# Mutating a nanobody against SufU

The target was the zinc-dependent sulfurtransferase SufU from Bacillus subtilis.

Target sequence: MSFNANLDTLYRQVIMDHYKNPRNKGVLNDSIVVDMNNPTCGDRIRLTMKLDGDIVEDAKFEGEGCSISMASASMMTQAIKGKDIETALSMSKIFSDMMQGKEYDDSIDLGDIEALQGVSKFPARIKCATLSWKALEKGVAKEEGGN

Starting nanobody, numbered sequentially along the chain: EVQLVESGGGLVKPGGSLRLSCAASGFELSRYNTAWFRQAPGKEREFVSAIGPGGGTLYADSVKGRFTISRDNAKNSLYLQMNSLRAEDTAVYYCAAREDNGSILGLLYNPAYWGQGTLVTVSS

Co-folded model of the target and the binder:
């Protein structure tokens, strides 16, 4: 089925929706905790995650920052809940490729994260979009290291 | 059985208003991303507006400021208020839905359920 739409306008609305109505905002108790910041622009995020074996059981975030960093955190937490760690890390790799303007694997459903693809045109904003994903990678590394 | 049934279409003069309704059964709209699409004769189906479970809304550029999407969870119904209607708004309007799996964009690309459509004609 096909449809006609101005994707740039829709993408901006999706980003603003996640910024104004964030999914998974909050803090989980007894969880993996990762604090990350972007010293260039002052964005900061706290990611809290619970794992059940290799499955991301729940994830929440709090923080302050630009609309892109907060929307990215909202989109990321929404996408990884219920996924195994390998899939979540694959999503992080796909997002990294997207930010670099490379072709990326479209076999994994990225959900609303697709709305951020235009950020690749603005190098100053790429760190904003990736902050939450770096938090995810750090959180997984803590668990592997016997934290 | 999942069903979406549109109503409220009709003939209206340019500048007029209509309110479309979409009654859902077999599932709770409050857990779904829902949208209106339209298809004019000889043209591709196009996105009009969407609303997510949390109440966030999206609008195509061609209707923003003139159309308002809303949802009544108690009546399990989706609405489209259409104001300042123009001849180019003439189309069959369809209600669509997809379970919220974390993506309102997924609804736009791959709706799971469709209604039968209701015809809106804007003509002098």
């Amino acid at each position: 089925m096909s449809f006609n739409a101005n994707l740039d306008t829709l993408y901006r609305q999706v980003i603003m929706d996640h910024y104004k109505n964030p999914r998974n905002k909050g803090v989980l108790n007894d969880s993996i905790v990762v604090d990350m910041n972007n010293p260039t622009c002052g964005d900061r995020i706290r990611l809290t995650m619970k794992l059940d074996g290799d499955i991301v059981e729940d994830a929440k975030f709090e923080g302050e920052g630009c609309s892109i960093s907060m929307a990215s955190a909202s989109m990321m937490t929404q996408a990884i809940k219920g996924k195994d760690i390998e899939t979540a890390l694959s999503m992080s790799k796909i997002f990294s490729d997207m930010m670099q303007g490379k072709e990326y694997d479209d076999s994994i459903d990225l959900g609303d994260i697709e709305a951020l693809q235009g950020v690749s045109k603005f190098p100053a904003r790429i760190k904003c979009a990736t902050l939450s994903w770096k938090a995810l990678e750090k959180g997984v590394a803590k668990e592997e290291g016997g934290n | 059985e999942v069903q979406l049934v549109e109503s409220g279409g009709g003939l209206v003069k340019p500048g007029g208003s209509l309110r479309l309704s979409c009654a859902a059964s077999g599932f709770e709209l409050s857990r779904y991303n829902t949208a209106w699409f339209r298809q004019a004769p000889g043209k591709e189906r196009e996105f009009v507006s969407a609303i997510g479970p949390g109440g966030g809304t999206l609008y195509a550029d061609s209707v923003k400021g003139r159309f308002t999407i809303s949802r009544d969870n108690a009546k399990n119904s989706l609405y489209l208020q259409m104001n300042s209607l123009r001849a180019e708004d003439t189309a069959v309007y369809y209600c669509a839905a997809r379970e919220d799996n974390g993506s309102i964009l997924g609804l736009l690309y791959n709706p799971a359920y469709w209604g039968q459509g209701t015809l809106v004609t804007v003509s002098s």

All structures and outcomes described here were computed, not measured.

## Round 1: His33, Thr56, Leu104 and Lys109

The binder received histidine in place of Asn33, threonine in place of Gly56, leucine in place of Ile104 and lysine in place of Tyr109. Asn33 had no steady contact, and Gly56 grazed target Asp17 and Asn21. Ile104 lay against target Val14, its backbone hydrogen-bonded to Asp112, while Tyr109 rested on target Phe3 and Glu114, hydrogen-bonding to the latter.

If mutated in this way, the binder was predicted to bind less strongly, so the starting design remained the reference, the best design so far. Lys109 formed a salt bridge with target Glu114 and Thr56 hydrogen-bonded to target Asp17 and Asn21, but binder Phe37 and Phe47 lost target Phe3. No single mutation could be blamed.

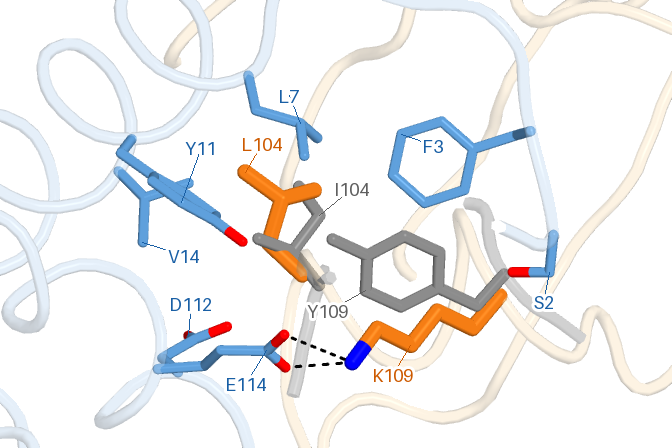
Lysine in place of Tyr109 and leucine in place of Ile104, with old side chains gray, new ones orange and target residues, including Phe3, Val14 and Glu114, blue. Here and below, any dashes link polar atoms that lie close in one sampled model; a bond that most other predictions lack is treated as absent in the text.

## Round 2: Thr56, Asp101, Leu104 and Ser106

Threonine in place of Gly56 and leucine in place of Ile104 returned, alongside aspartate in place of Asn101 and serine in place of Gly106, two binder residues without steady contacts.

These mutations were expected to leave the complex about as stable, and were not kept. Thr56 hydrogen-bonded to target Asp17, but Asp101 approached the like-charged target Asp109, and binder Leu105 lost its hold on target Asp112. Gains and losses may have cancelled.

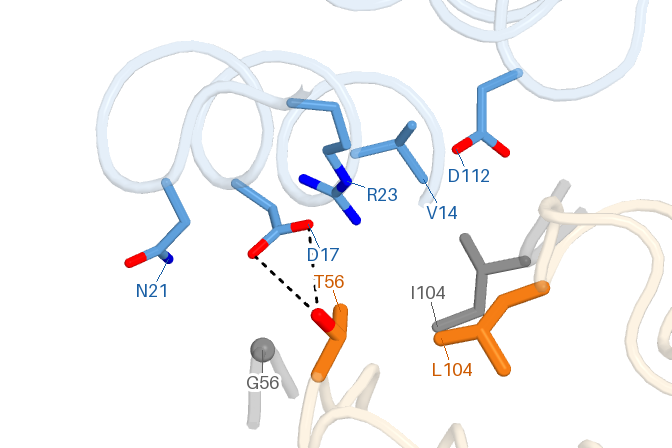
Threonine in place of Gly56 and leucine in place of Ile104, with target Val14, Asp17 and Asp112.

## Round 3: Asparagine in place of Ser103

Binder Ser103, in CDR3, sat against target Gly111 and hydrogen-bonded to Asp112. Asparagine left predicted binding about the same, and serine stayed. The amide retained the contact with target Gly111 and bonded to the backbone of Asp112, suggesting that either small polar residue could serve.

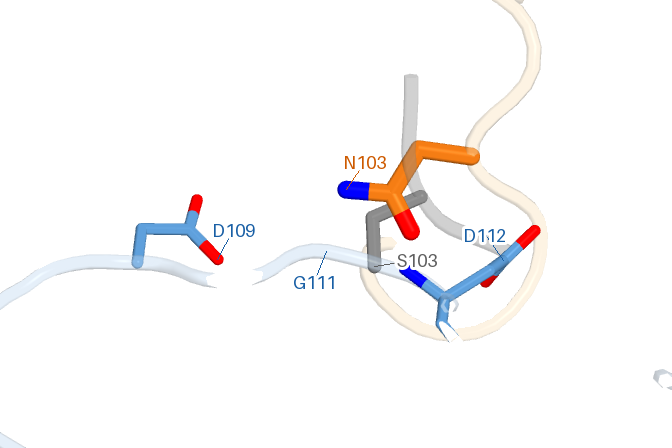
Asparagine in place of Ser103, with target Asp109, Gly111 and Asp112.

## Round 4: Lysine in place of Asn101

Binder Asn101, also in CDR3, had no lasting partner on the target. Carrying lysine there, the binder was predicted to bind better than the reference, and replaced it. Lys101 made no steady contact either. Binder Leu105 gained packing against target Glu114 while other packing was lost, so the contacts did not clearly explain the gain.

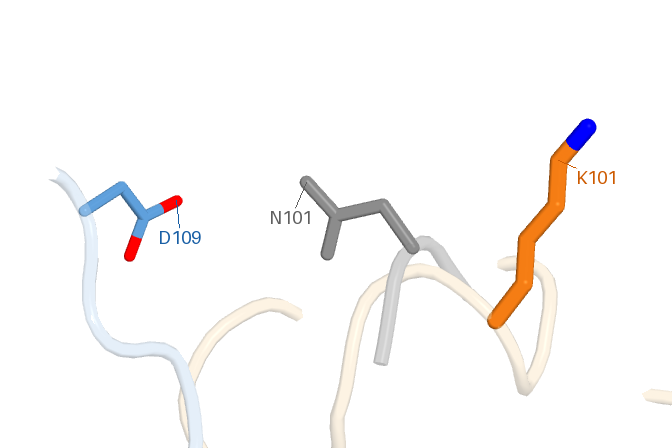
Lysine in place of Asn101, with target Asp109.

## Round 5: Isoleucine in place of Gly102

Binder Gly102 likewise lacked a steady contact. If given isoleucine there, the binder was predicted to bind slightly more strongly, and the mutation was carried forward. Ile102 only brushed target Gln78; its branched side chain may have helped by restricting the loop's motion.

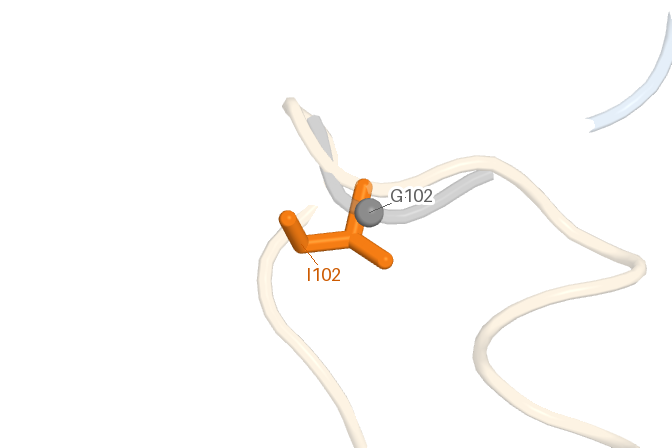
Isoleucine in place of Gly102, with no target residue near enough to be drawn.

## Round 6: His54, His56, Gln59 and Thr101

The binder took histidine in place of both Gly54 and Gly56, glutamine in place of Tyr59 and threonine in place of Lys101. Both glycines skimmed target Asn21, the Tyr59 backbone hydrogen-bonded to target Gln13, and Lys101 now grazed target Gln78.

The set was expected to weaken the complex greatly, and was discarded. His56 hydrogen-bonded to target Asp17 and Gln59 kept the backbone bond, but binder Leu58 lost target Leu10, and binder Leu105 its bond to target Asp112. Two rings replacing glycines may have distorted CDR2, although neither was tested alone.

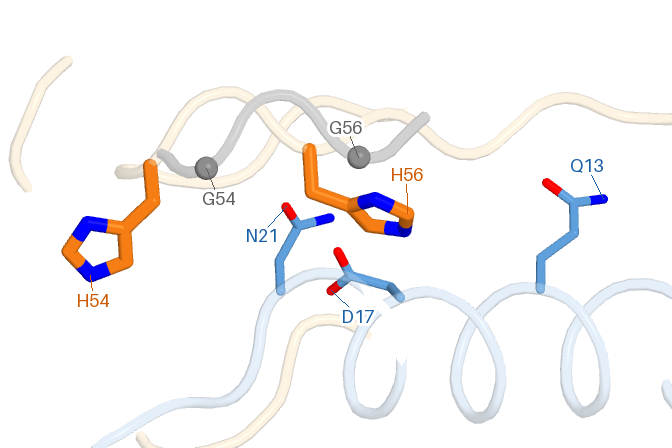
Histidine in place of Gly54 and Gly56, with target Gln13, Asp17 and Asn21.

## Round 7: Glutamine in place of Thr57

Binder Thr57 made only glancing contact with target Gln13. Glutamine left modelled binding essentially unchanged and was not adopted. The longer side chain engaged target Gln13 no further, suggesting that this position contributed little.

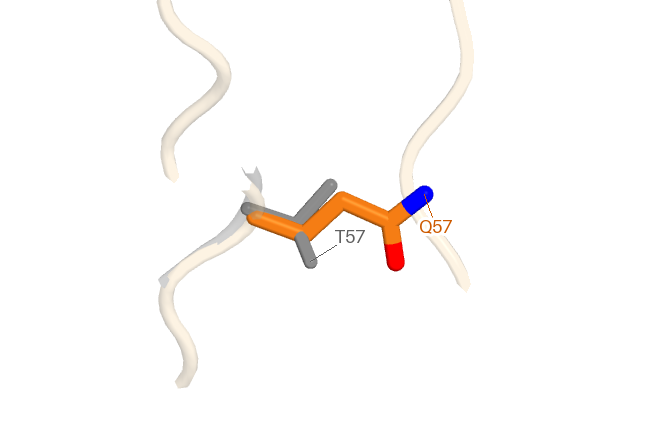
Glutamine in place of Thr57, with no target residue close enough to show.

## Round 8: Arginine in place of Tyr109

Binder Tyr109 still lay against target Phe3 and hydrogen-bonded to Glu114. Carrying arginine instead, the binder was predicted to bind like the reference, which stood. Arg109 formed a salt bridge with target Glu114, touched target Met1 and made a backbone hydrogen bond to target Ser2. These contacts plausibly compensated for the lost aromatic packing.

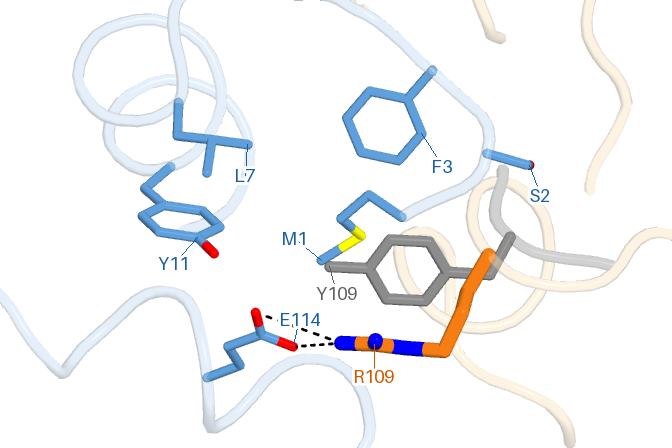
Arginine in place of Tyr109, with target Met1, Ser2, Phe3 and Glu114.

## Round 9: Leu56, Ala58, Asp104 and Trp109

This round put leucine in place of Gly56, alanine in place of Leu58, aspartate in place of Ile104 and tryptophan in place of Tyr109. Among these binder residues, Leu58 had rested on target Leu10, and the Ile104 backbone had bonded to target Asp112.

If so mutated, the binder was predicted to bind far less strongly, and the reference stayed. No reliable pose emerged, leaving the cause uncertain. Shortening Leu58 and placing a carboxylate near target Asp112 were both plausible liabilities.

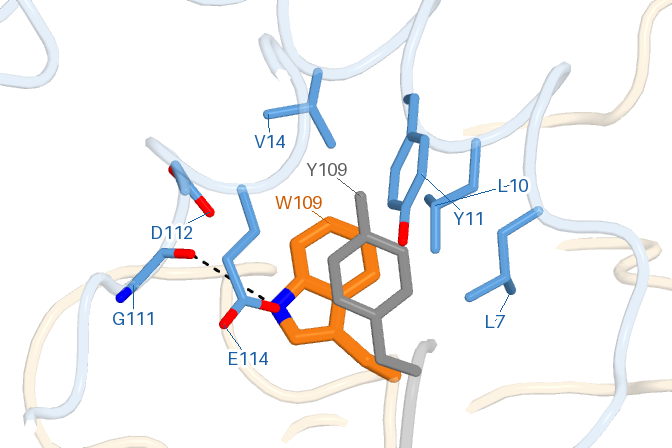
Tryptophan in place of Tyr109, with the old binder overlaid on the new pose and target residues including Leu10, Tyr11 and Glu114.

## Round 10: Proline in place of Leu58

Binder Leu58, the partner of target Leu10, was next mutated alone. Proline was expected to weaken the complex severely and was rejected. The binder could not be placed with confidence. Proline has less hydrophobic reach and no backbone amide hydrogen, so it may have disrupted both packing and local structure.

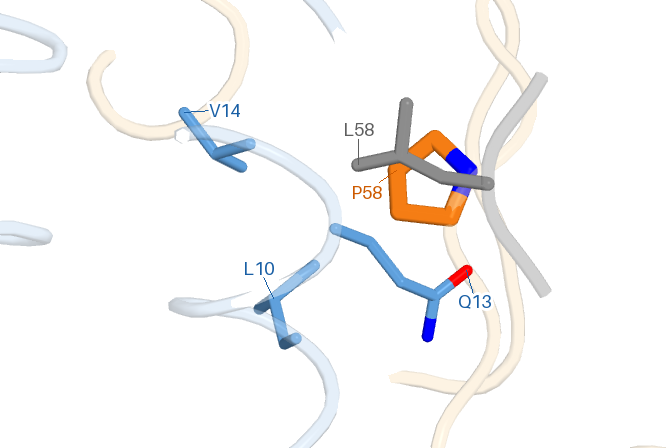
Proline in place of Leu58, with target Leu10, Gln13 and Val14.

## Round 11: Histidine in place of Tyr109

The ring of binder Tyr109 spanned target Phe3 and Glu114. Histidine probably weakened predicted binding, and was not kept. His109 preserved both contacts and added a backbone bond with target Met1, but binder Ser103 lost its packing against target Gly111 and Asp112, and binder Asp100 neared target Asp109. Any penalty may therefore have arisen elsewhere in the loop.

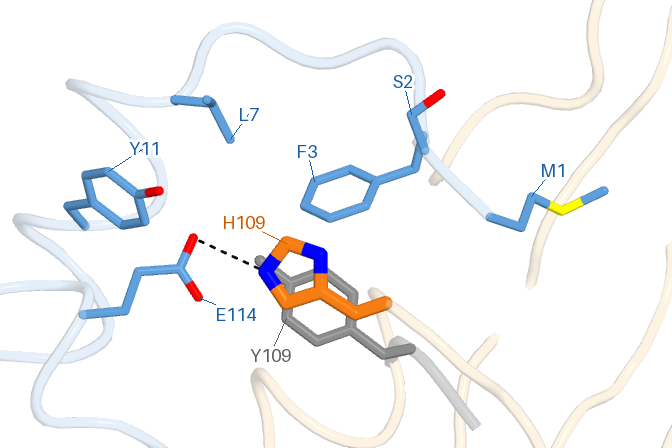
Histidine in place of Tyr109, with target Met1, Phe3 and Glu114.

## Round 12: Tryptophan in place of Tyr59

Binder Tyr59 held target Gln13 through a backbone hydrogen bond. Carrying tryptophan, the binder was computed to bind like the reference, so tyrosine remained. The bond survived, as suits an interaction needing no particular side chain. New packing against target Gln13 may have been offset by packing lost at target Thr9 and Phe3.

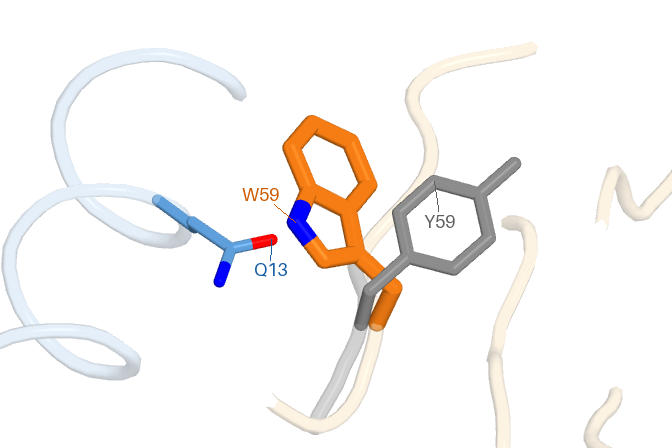
Tryptophan in place of Tyr59, with target Gln13.

## Round 13: Arg54, Thr56, Ser100 and Gly103

The binder received arginine in place of Gly54, threonine in place of Gly56, serine in place of Asp100 and glycine in place of Ser103. The two old glycines had grazed target Asn21, Asp100 had brushed target Gln78, and Ser103 had lain against target Gly111 and Asp112.

If given these mutations, the binder was predicted to bind less strongly, and none was retained. Thr56 again bonded to target Asp17, Arg54 approached target Arg23, and Gly103 traded the serine's packing for a backbone bond to target Gln78. Charge repulsion and lost packing could each have contributed.

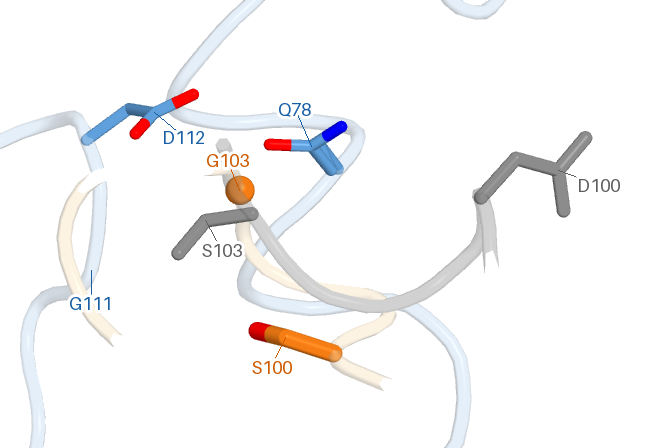
Glycine in place of Ser103 and serine in place of Asp100, with target Gln78, Gly111 and Asp112.

## Round 14: Ser54, Gln58, Tyr102 and Lys104

The mutations were serine in place of Gly54, glutamine in place of Leu58, tyrosine in place of Ile102 and lysine in place of Ile104. Binder Gly54 and Ile102 had marginal contacts, whereas Leu58 met target Leu10 and Ile104 bonded to target Asp112.

The combination was expected to weaken the complex greatly and was dropped. It gave no dependable pose. As in round 9, hydrophobic residues at binder positions 58 and 104 had been replaced together, a suggestive parallel that isolated neither.

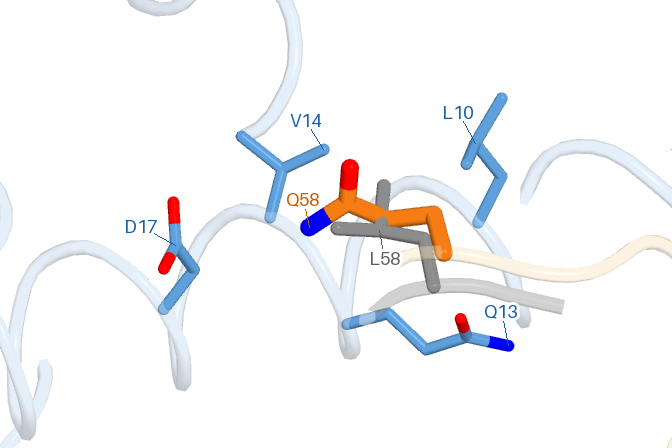
Glutamine in place of Leu58, with target Leu10, Gln13, Val14 and Asp17.

## Round 15: Leu54, Glu101, Ser106 and Arg109

The binder took leucine in place of Gly54, glutamate in place of Lys101, serine in place of Gly106 and arginine in place of Tyr109. Of the old residues, only Tyr109 had substantial contacts, with target Phe3 and Glu114.

Together the mutations strengthened predicted binding, and this design became the reference. Leu54 packed against target Asn21, Ser106 hydrogen-bonded to target Asp109, and Arg109 formed salt bridges with target Asp109 and Glu114. Glu101 had no steady partner. Arginine alone had been neutral, so the gain presumably required its companions, perhaps through joint recognition of target Asp109.

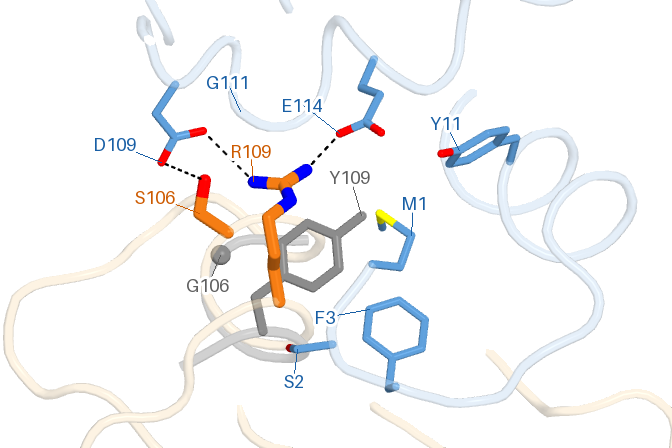
Arginine in place of Tyr109 and serine in place of Gly106, with target Ser2, Asp109 and Glu114.

## Round 16: Methionine in place of Leu58

Binder Leu58 now covered target Leu10, Gln13 and Val14. Carrying methionine, the binder was predicted to bind like the reference, and leucine stayed. Met58 lay along the same target helix, against Gln13, Val14 and Asp17, suggesting that a similarly sized hydrophobic chain sufficed.

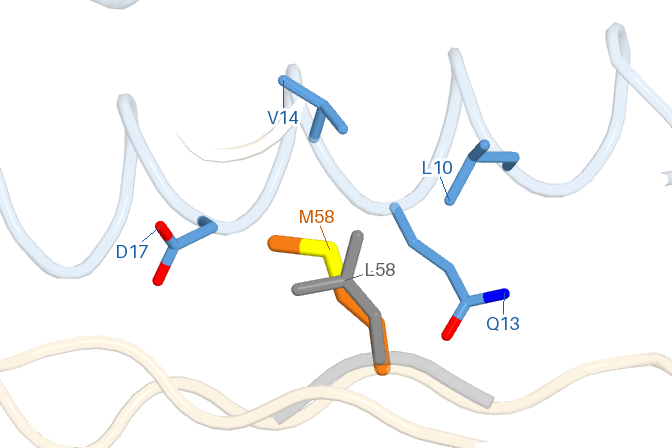
Methionine in place of Leu58, with target Leu10, Gln13, Val14 and Asp17.

## Round 17: Threonine in place of Gly56

Binder Gly56 still only skimmed target Asp17 and Asn21. If given threonine alone, the binder was predicted to bind less strongly, so glycine remained. Thr56 hydrogen-bonded to target Asp17 and Arg23, but binder Leu54 lost target Asn21, and binder Ser103 lost its bond to the backbone of target Asp112. The new bonds apparently came at the expense of the wider fit.

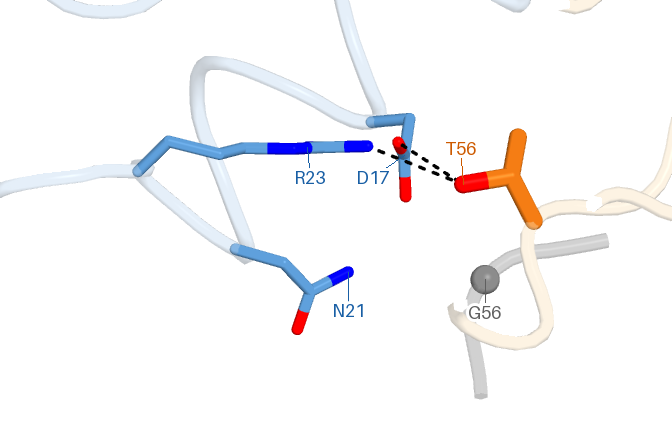
Threonine in place of Gly56, with target Asp17, Asn21 and Arg23.

## The resulting design

The best design was that of round 15, predicted to bind far better than the start. It differed by Leu54, Glu101, Ile102, Ser106 and Arg109, and its interface was modelled with confidence.

Final sequence: EVQLVESGGGLVKPGGSLRLSCAASGFELSRYNTAWFRQAPGKEREFVSAIGPLGGTLYADSVKGRFTISRDNAKNSLYLQMNSLRAEDTAVYYCAAREDEISILSLLRNPAYWGQGTLVTVSS

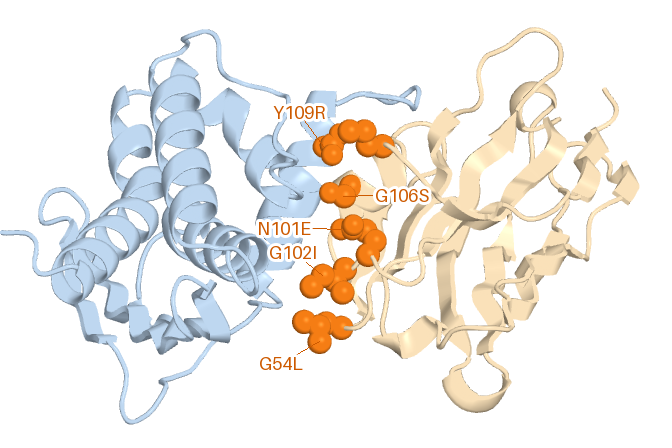
The whole final complex, with the target pale blue, the binder pale orange and side chains differing from the start as orange spheres.

## What the predictions favored against SufU

The predictions favored hydrophobic cover for the target helix bearing Leu10, Tyr11 and Val14, supplied by binder Phe47, Ile104, Leu105 and leucine or methionine at 58. Binder Phe37 and Leu108 held target Phe3. The target's acidic Asp109, Asp112 and Glu114 suited hydrogen-bond donors and positive charge: a small polar residue at binder position 103, the backbone at 104 and 105, and Ser106 with Arg109, which were favored in combination with Leu54 and Glu101. Isoleucine at 102 helped slightly, while 101 showed no simple charge preference.

The predictions disfavored proline at binder position 58, probably histidine at 109, and combinations pairing a small or polar residue at 58 with a charge at 104. They also favored keeping Gly56: no design that replaced it improved, even when it gained hydrogen bonds.